# Mutating a minibinder against an Alishewanella alginate regulator

The target was the alginate biosynthesis regulatory protein from Alishewanella. Its site spread across helices, strands and loops, mixing hydrophobic patches with polar and charged side chains.

Target sequence: MNILIVDDEPLARSRLRRLLAECAVNAVVTEAASAEQARQLAASLQPDLVLLDISMPGESGLQLAEAFANSTLPPALIFVTAYPEHALAAFNVHPVDYLLKPVSLSQLQRSLQRACQLNRLQQQPLELPLVSYQHAGLQKTVPLTEVLFFAAEDKYVRMQLADQNILLDKSLHQLEAAYPQLLRIHRQTLINPLYLTAIRQPATGPALAELVQGKYKLPISRRALGTVKQALHS

Starting minibinder, 84 residues: QDEPLELDEEDEALLALISALMGKMTREEKQRLWLMVMRLMRRARESDDPEEKKRLKRFVKIFKEAFIRRVESAEDSSDDDDSQ

Predicted complex (target, then binder):
């Protein structure tokens, strides 16, 4: 397996080379200090995997990621960066993984396992969390990122979206188990912490989780209050 | 320090950039971005480095604001249909 490391920092490349040596992967490792050098090496090397720091000056890292994704025989891409905002512009190239510096051995091993399971010619996108439901006899899906919260209503669970709600024949326990990204704030309520904007303590009654600048005010159980506070301030 | 981070002028510029990019993203691309934000939130929570934790919390806050603004915008566009 041919691995190309692209990073303008010599110490960063040296660290990745040492970590790769500790992995149980039979690989030839080549280094590039710039996008131009990476292009030249890739033309002859035909790498199977590229570890790319896209935070290099200007847009050269992004342009390189797009060039690899659009090549005749695309390598697997793993982004390795200290600046996750720079990876934003490269979402359309469908990297195998994102690693935030400093990279640990365990993080790199998991990313290599994912890359080795993929065919060079068939890059698989990341599995996206979808909520499946039935409506009028049709099976439908919605991305989890569009879900604001789930609330128990009798024998159904209400899934709240921005402009509508949908009743599901699923339990909060099933949803909590399926979607570890969600936060249980009450026995009747499971929220998407992405939309948590405040915690309000009224003069009487339980603390309230405010979602979407206070449009939704949802009771927080005494047990969950510490966890919800932590989620708000992280 | 443990104080909540506020958005300065550089943060507002980054938020504007992220919001503009999100306007061009597909639903799938926005979900990939959301997964990245969730990984950053986890890393911020688990980090022992105060500088890394502070940087990640600030970045997460900016991304959260971009998603929240899109929800608010969608509600404005759909209020007539949902007010039944």
């Amino acid at each position: 397996m041919n691995i190309l490391i692209v990073d303008d920092e010599p110490l960063a490349r040296s660290r990745l080379r040492r970590l790769l040596a500790e992995c149980a992967v039979n690989a030839v490792v080549t280094e590039a200090a710039s996008a131009e050098q990476a292009r030249q090496l890739a033309a002859s090397l035909q790498p199977d995997l590229v570890l790319l720091d896209i935070s290099m000056p200007g847009e050269s890292g992004l342009q390189l990621a797009e060039a690899f994704a659009n090549s005749t025989l695309p390598p697997a891409l793993i982004f390795v960066t200290a600046y996750p905002e720079h990876a934003l512009a490269a979402f359309n190239v469908h990297p195998v993984d994102y690693l935030l510096k400093p990279v640990s051995l365990s993080q790199l091993q998991r990313s290599l396992q994912r890359a080795c399971q993929l065919n060079r010619l068939q890059q698989q996108p990341l599995e996206l969390p979808l909520v499946s439901y039935q409506h009028a006899g049709l099976q439908k899906t919605v991305p989890l990122t569009e879900v604001l919260f789930f609330a128990a209503e009798d024998k159904y669970v209400r899934m709240q979206l921005a402009d509508q709600n949908i009743l599901l024949d699923k339990s909060l326990h099933q949803l909590e188990a399926a979607y570890p990204q969600l936060l249980r704030i009450h026995r009747q309520t499971l929220i998407n912490p992405l939309y948590l904007t405040a915690i309000r303590q009224p003069a009487t009654g339980p603390a309230l989780a405010e979602l979407v600048q206070g449009k939704y005010k949802l009771p927080i159980s005494r047990r969950a209050l510490g966890t919800v506070k932590q989620a708000l301030h992280s | 320090q443990d104080e909540p981070l506020e958005l300065d002028e550089e943060d507002e510029a980054l938020l504007a950039l992220i919001s503009a990019l999100m306007g061009k993203m597909t639903r799938e691309e926005k979900q990939r971005l959301w997964l990245m934000v969730m990984r950053l939130m986890r890393r911020a929570r688990e980090s022992d480095d105060p500088e890394e934790k502070k940087r990640l919390k600030r970045f997460v806050k900016i991304f959260k604001e971009a998603f929240i603004r899109r929800v608010e915008s969608a509600e404005d566009s759909s209020d007539d249909d949902d007010s039944q």

The binder met the target mainly through its second and third helices. All effects on binding described here, and all structures, were computed rather than measured. Each variant was built on and compared with the baseline, the best design up to that point.

## E75Q

The predicted effect of E75Q was positive. In helix 3, glutamate had formed a salt bridge with target K215. Glutamine still rested against K215 and added hydrogen bonds to the target's Y216 and A162 backbone. An amide can donate hydrogen bonds as well as accept them, which may have suited this spot. The variant became the baseline.

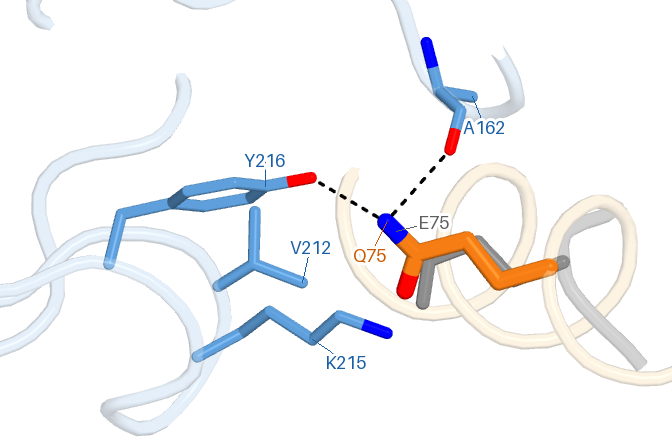
E75Q, with the old side chain in gray, the new one in orange, and target A162, V212, K215 and Y216 in blue. Here and below, any dashes link polar atoms that lie close in one sampled model; the text counts only contacts that most of the models share.

## I68Y

I68Y had a strongly negative predicted effect. The helix 3 isoleucine had nestled against target Y195, T197 and V212, and with tyrosine the binder could not be placed reliably. The ring was probably too bulky.

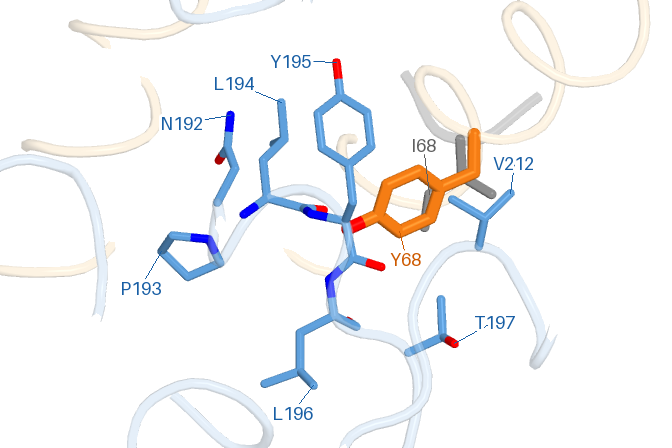
I68Y laid onto the earlier design's pose, near target Y195, T197 and V212.

## V71M

One turn along, V71M was also strongly negative in the prediction. Valine had sat among target L148, A162, Y195 and V212, whereas methionine gave no dependable complex. This hydrophobic patch seemed to need a compact side chain.

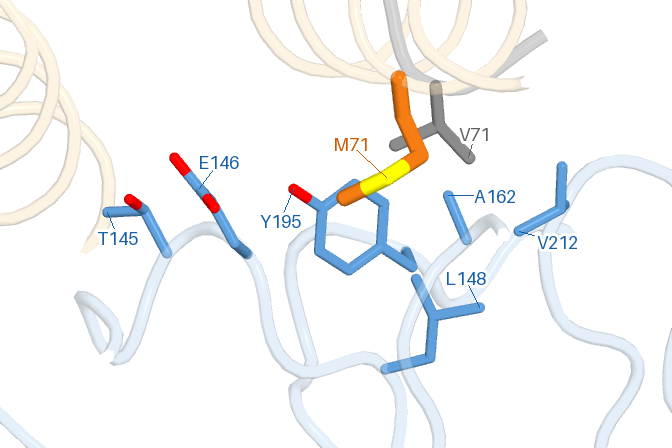
V71M among target L148, A162, Y195 and V212.

## D2E

For D2E, the predicted effect was neutral, so the baseline stood. Aspartate in the binder's N-terminal tail had no steady partner, while glutamate reached target I199, L232 and H233. Contacts made by a flexible tail may count for little.

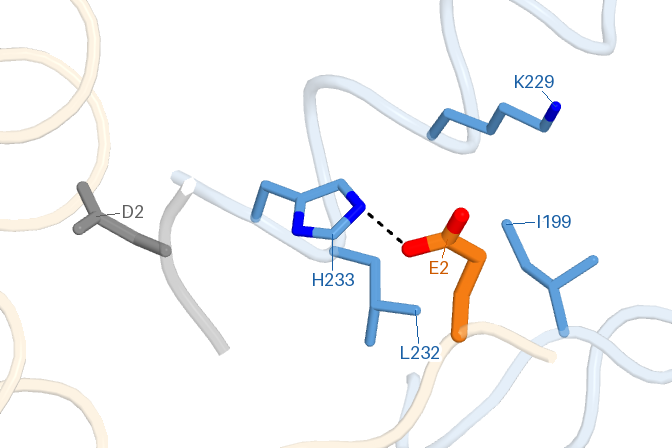
D2E near target I199, L232 and H233, with the old binder laid onto the new pose.

## E29H

E29H, in helix 2, produced a negative predicted effect. Glutamate had leaned on target F91, but histidine only grazed F91 and N92. Binder Q31 also lost its hydrogen bond to the backbone of target L144, hinting at a small shift of the helix.

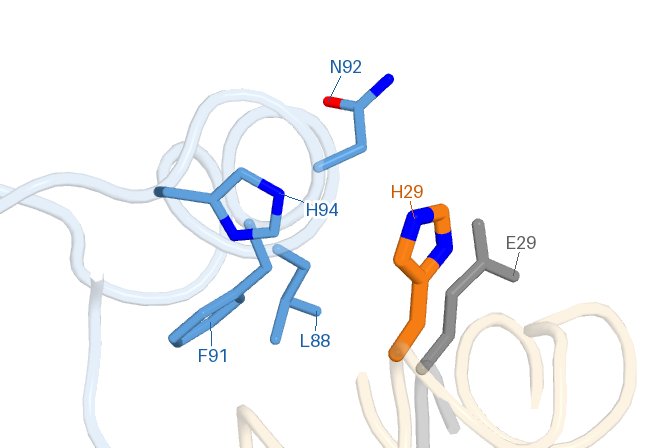
E29H beside target F91 and N92.

## W34F

With W34F, the predicted effect was strongly positive. Phenylalanine, in helix 2, kept tryptophan's contacts with target L144, T145, Q181 and L194 and added N192. Binder M38 gained contact with target Q181 and L194, although binder Q31 lost some packing. The smaller ring may have let the helix settle more snugly. This mutation was carried forward.

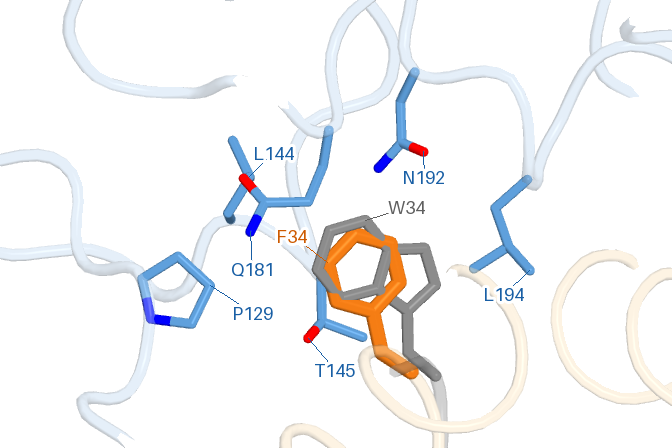
W34F among target L144, T145, Q181, N192 and L194.

## E28R, E46R, L56F and I68L

Together, E28R, E46R, L56F and I68L had a strongly negative predicted effect. In helix 2, R28 added contact with target P125, while R46 lost glutamate's faint contact with target R110, possibly through charge repulsion. In helix 3, F56 lay against target L100, and L68 kept isoleucine's partners. Hydrogen bonds to target Y98, Q213 and H233 disappeared elsewhere, but no single mutation could be blamed.

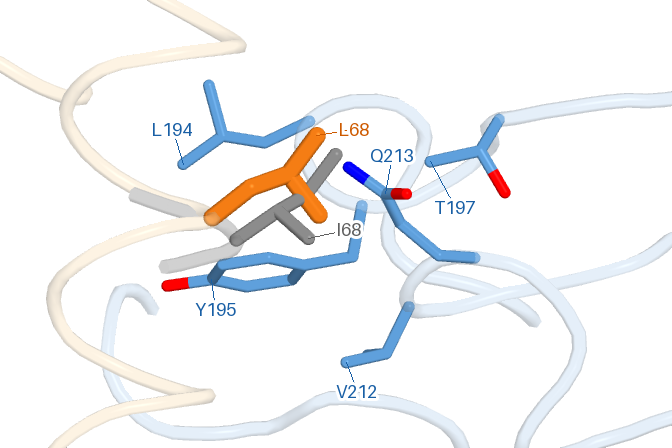
I68L beside target Y195, T197 and V212.

## D2N and Q31D

Pairing D2N with Q31D was negative in the prediction. The binder's tail let go of target I199, L232 and H233. In helix 2, D31 touched target L128 and P143 just as glutamine had, though placing a charge beside these nonpolar residues may have been costly.

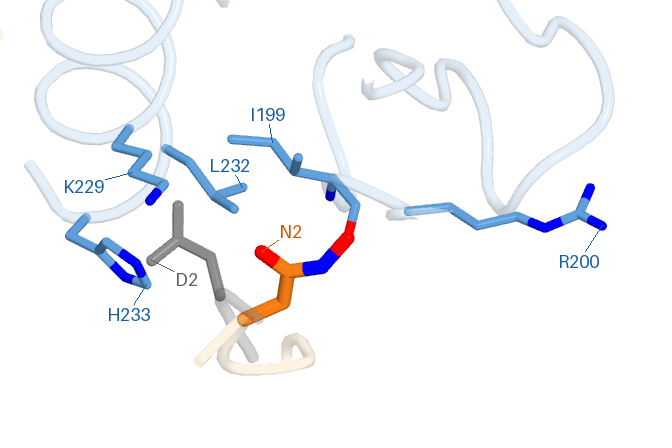
D2N near target I199, R200 and H233.

## Q1L, E29Y, I68F and Q75W

The predicted effect of Q1L, E29Y, I68F and Q75W was strongly negative, and no trustworthy binding arrangement emerged. Binder Q1 and E29 had only skimmed the target. Likelier causes were another ring at position 68 and the removal of the hydrogen-bonding amide at 75.

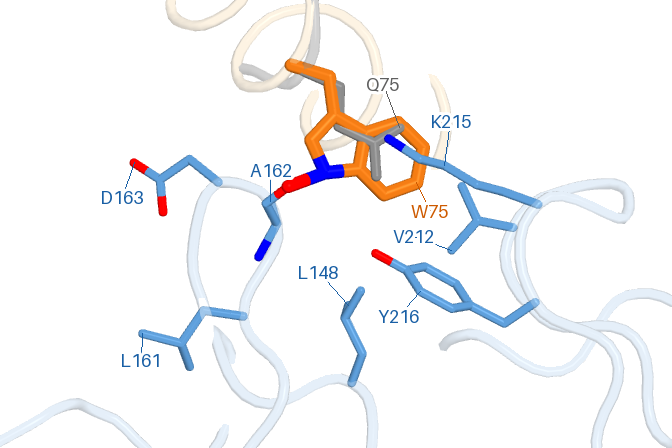
Q75W near target A162, K215 and Y216.

## F34L, M38F, M41Q and Q75Y

Combining F34L, M38F, M41Q and Q75Y likewise gave a large negative predicted effect, leaving the binder's position uncertain. Binder M41 had been peripheral, but F34 and M38 had both covered target Q181 and L194, and Q75 had anchored helix 3 with hydrogen bonds. Disturbing either patch could have been enough.

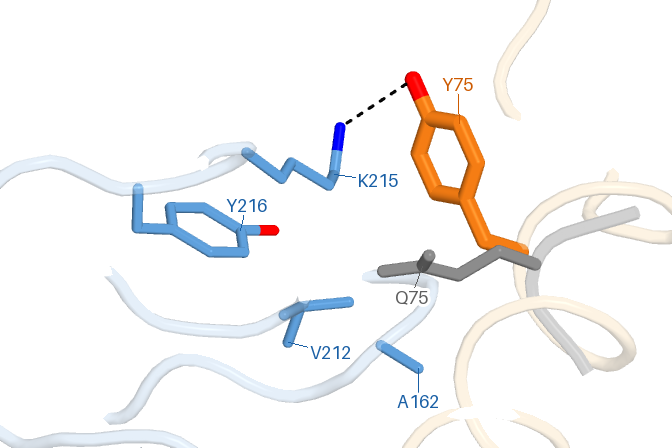
Q75Y beside target A162, V212, K215 and Y216.

## E29L and K64W

E29L with K64W was predicted to be strongly negative, with no reliable complex to inspect. Binder E29 had made little contact, while K64 had lain along target L194 and hydrogen-bonded to the L196 backbone. A rigid indole probably could not imitate lysine's slender chain and charged tip.

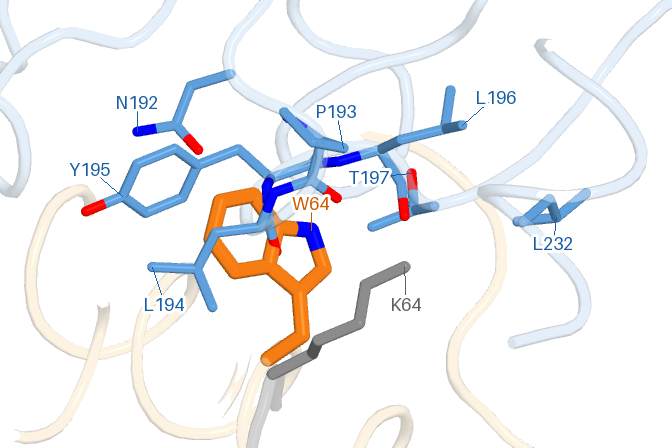
K64W laid onto the earlier design's pose, near target P193, L194 and L196.

## I18V and A44T

A positive predicted effect followed from I18V and A44T, and both joined the baseline. V18 in helix 1 still touched target L88, and T44 in helix 2 still touched target S234. These unchanged partners did not explain the gain.

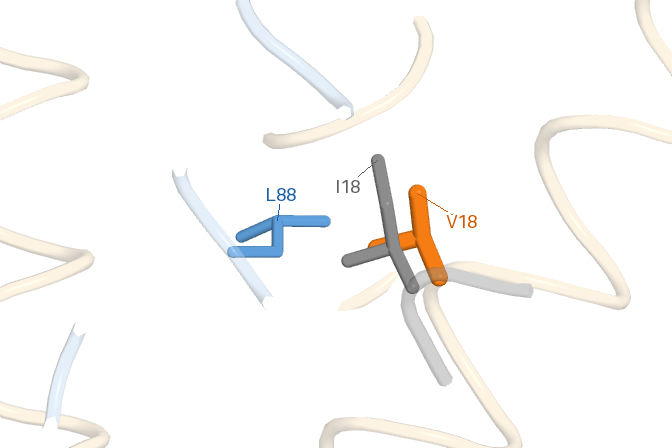
I18V beside target L88.

## D2Y and M41N

For D2Y plus M41N, the predicted effect was strongly negative. The tail tyrosine merely brushed target T197 and A198, and N41 in helix 2 stayed against target S234. However, binder V37, M38 and V60 lost contact with target L194, Q181 and S234, respectively. A short polar residue at 41 may have loosened the surrounding packing.

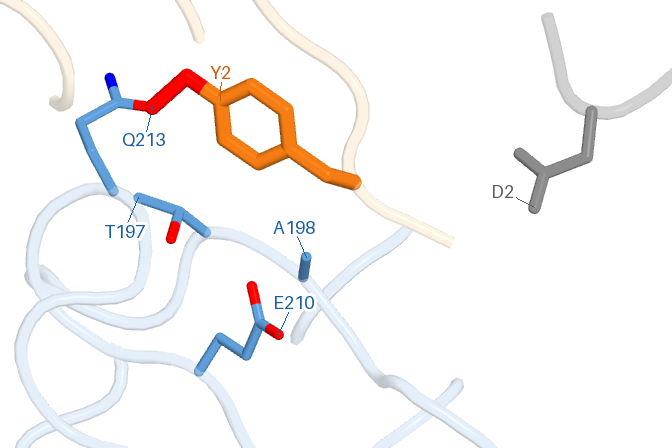
D2Y near target T197 and A198, with the old binder laid onto the new pose.

## K30R, Q31N, R39S and F59L

K30R, Q31N, R39S and F59L had a positive predicted effect and were all kept. In helix 2, the shorter N31 hydrogen-bonded to the backbone of target P129 and T145. S39 traded a salt bridge with target D97 for a hydrogen bond and removed a positive charge from beside target R114. R30 remained marginal, while L59 in helix 3 touched target E85 as well as P84. Better polar contacts and less repulsion were plausible reasons, though no mutation was tested alone.

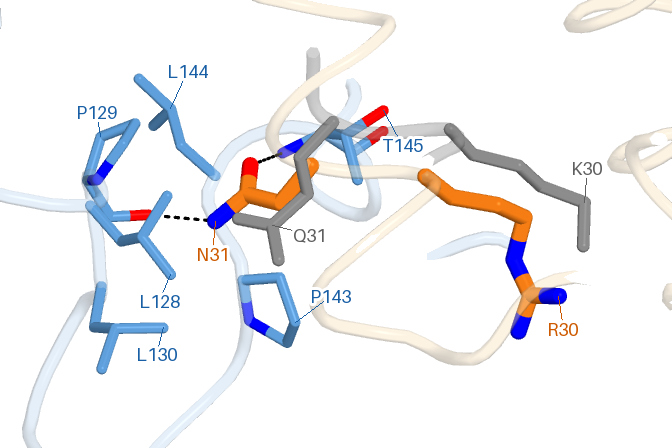
Q31N and K30R near target P129, P143 and T145.

## M38Q

M38Q came out negative in the prediction. In helix 2, methionine had spanned target Q181 and L194, but glutamine kept only Q181. The two side chains are similar in length, so the polar amide was probably a poorer partner for leucine.

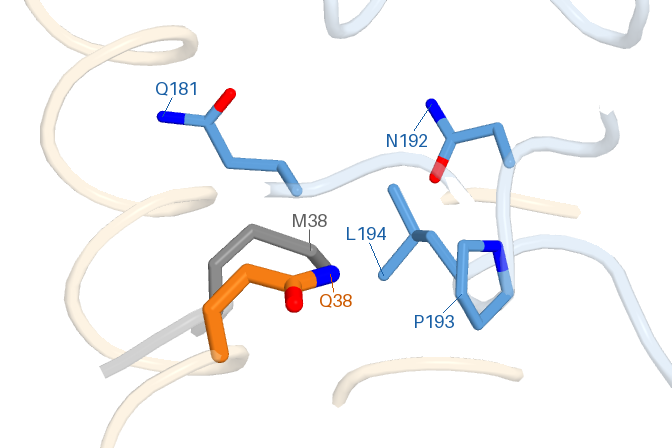
M38Q beside target Q181 and L194.

## N31D, F34G, D49A and E65D

The predicted effect of N31D, F34G, D49A and E65D was strongly negative. Glycine removed nearly all the packing at binder position 34 and may have destabilized helix 2. D31 hydrogen-bonded to target T145 but lost asparagine's backbone bonds, and the shorter D65 in helix 3 no longer reached target Q213. Binder loop position 49 had no steady contact in either form.

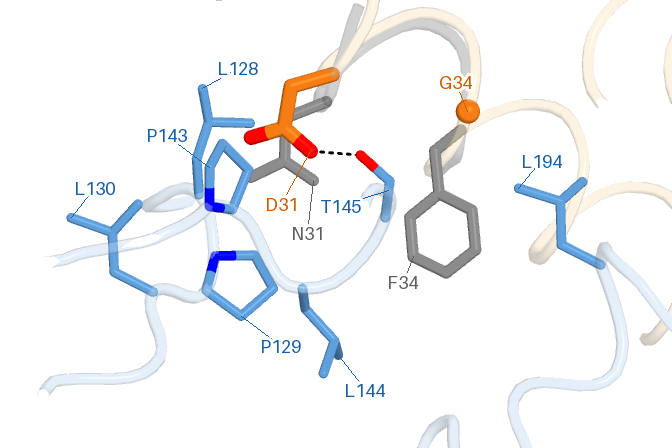
N31D and F34G near target P129, L144, T145 and L194.

## The resulting design

The best design carried I18V, K30R, Q31N, W34F, R39S, A44T, F59L and E75Q. Against the start, their combined predicted effect was strongly positive, and the interface was modelled with confidence.

Final sequence: QDEPLELDEEDEALLALVSALMGKMTREERNRLFLMVMSLMRRTRESDDPEEKKRLKRLVKIFKEAFIRRVESAQDSSDDDDSQ

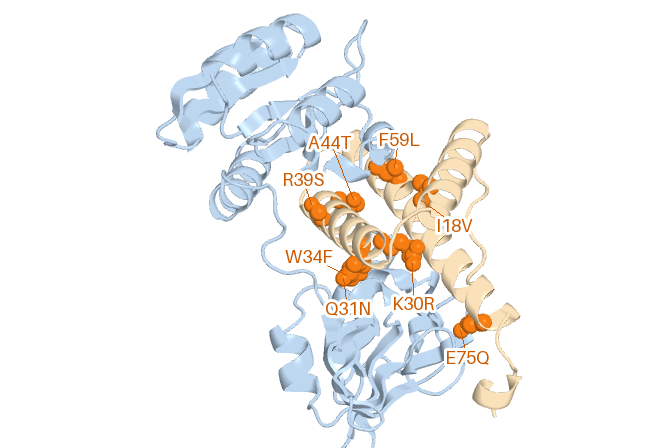
The final complex, with the target in pale blue, the binder in pale orange and side chains that differ from the start as orange spheres.

## What this target wants from a binder

On binder helix 2, the predictions favored phenylalanine over tryptophan at 34 and methionine over glutamine at 38, both covering target Q181 and L194. Small neutral polar residues at 31 and 39, facing the target's backbone and D97, were favored only as part of a group.

On helix 3, they favored compact branched side chains, I68 and V71, against target Y195 and V212. Flanking these, binder K64 and Q75 supplied hydrogen bonds to the target's backbone.

The predictions argued against tyrosine at binder position 68, methionine at 71 and histidine at 29. Combined mutations also cast doubt on aromatic rings at 64 and 75, aspartate at 31, glycine at 34 and polar amides at 41. Extra contacts from the binder's tail brought no predicted benefit by themselves.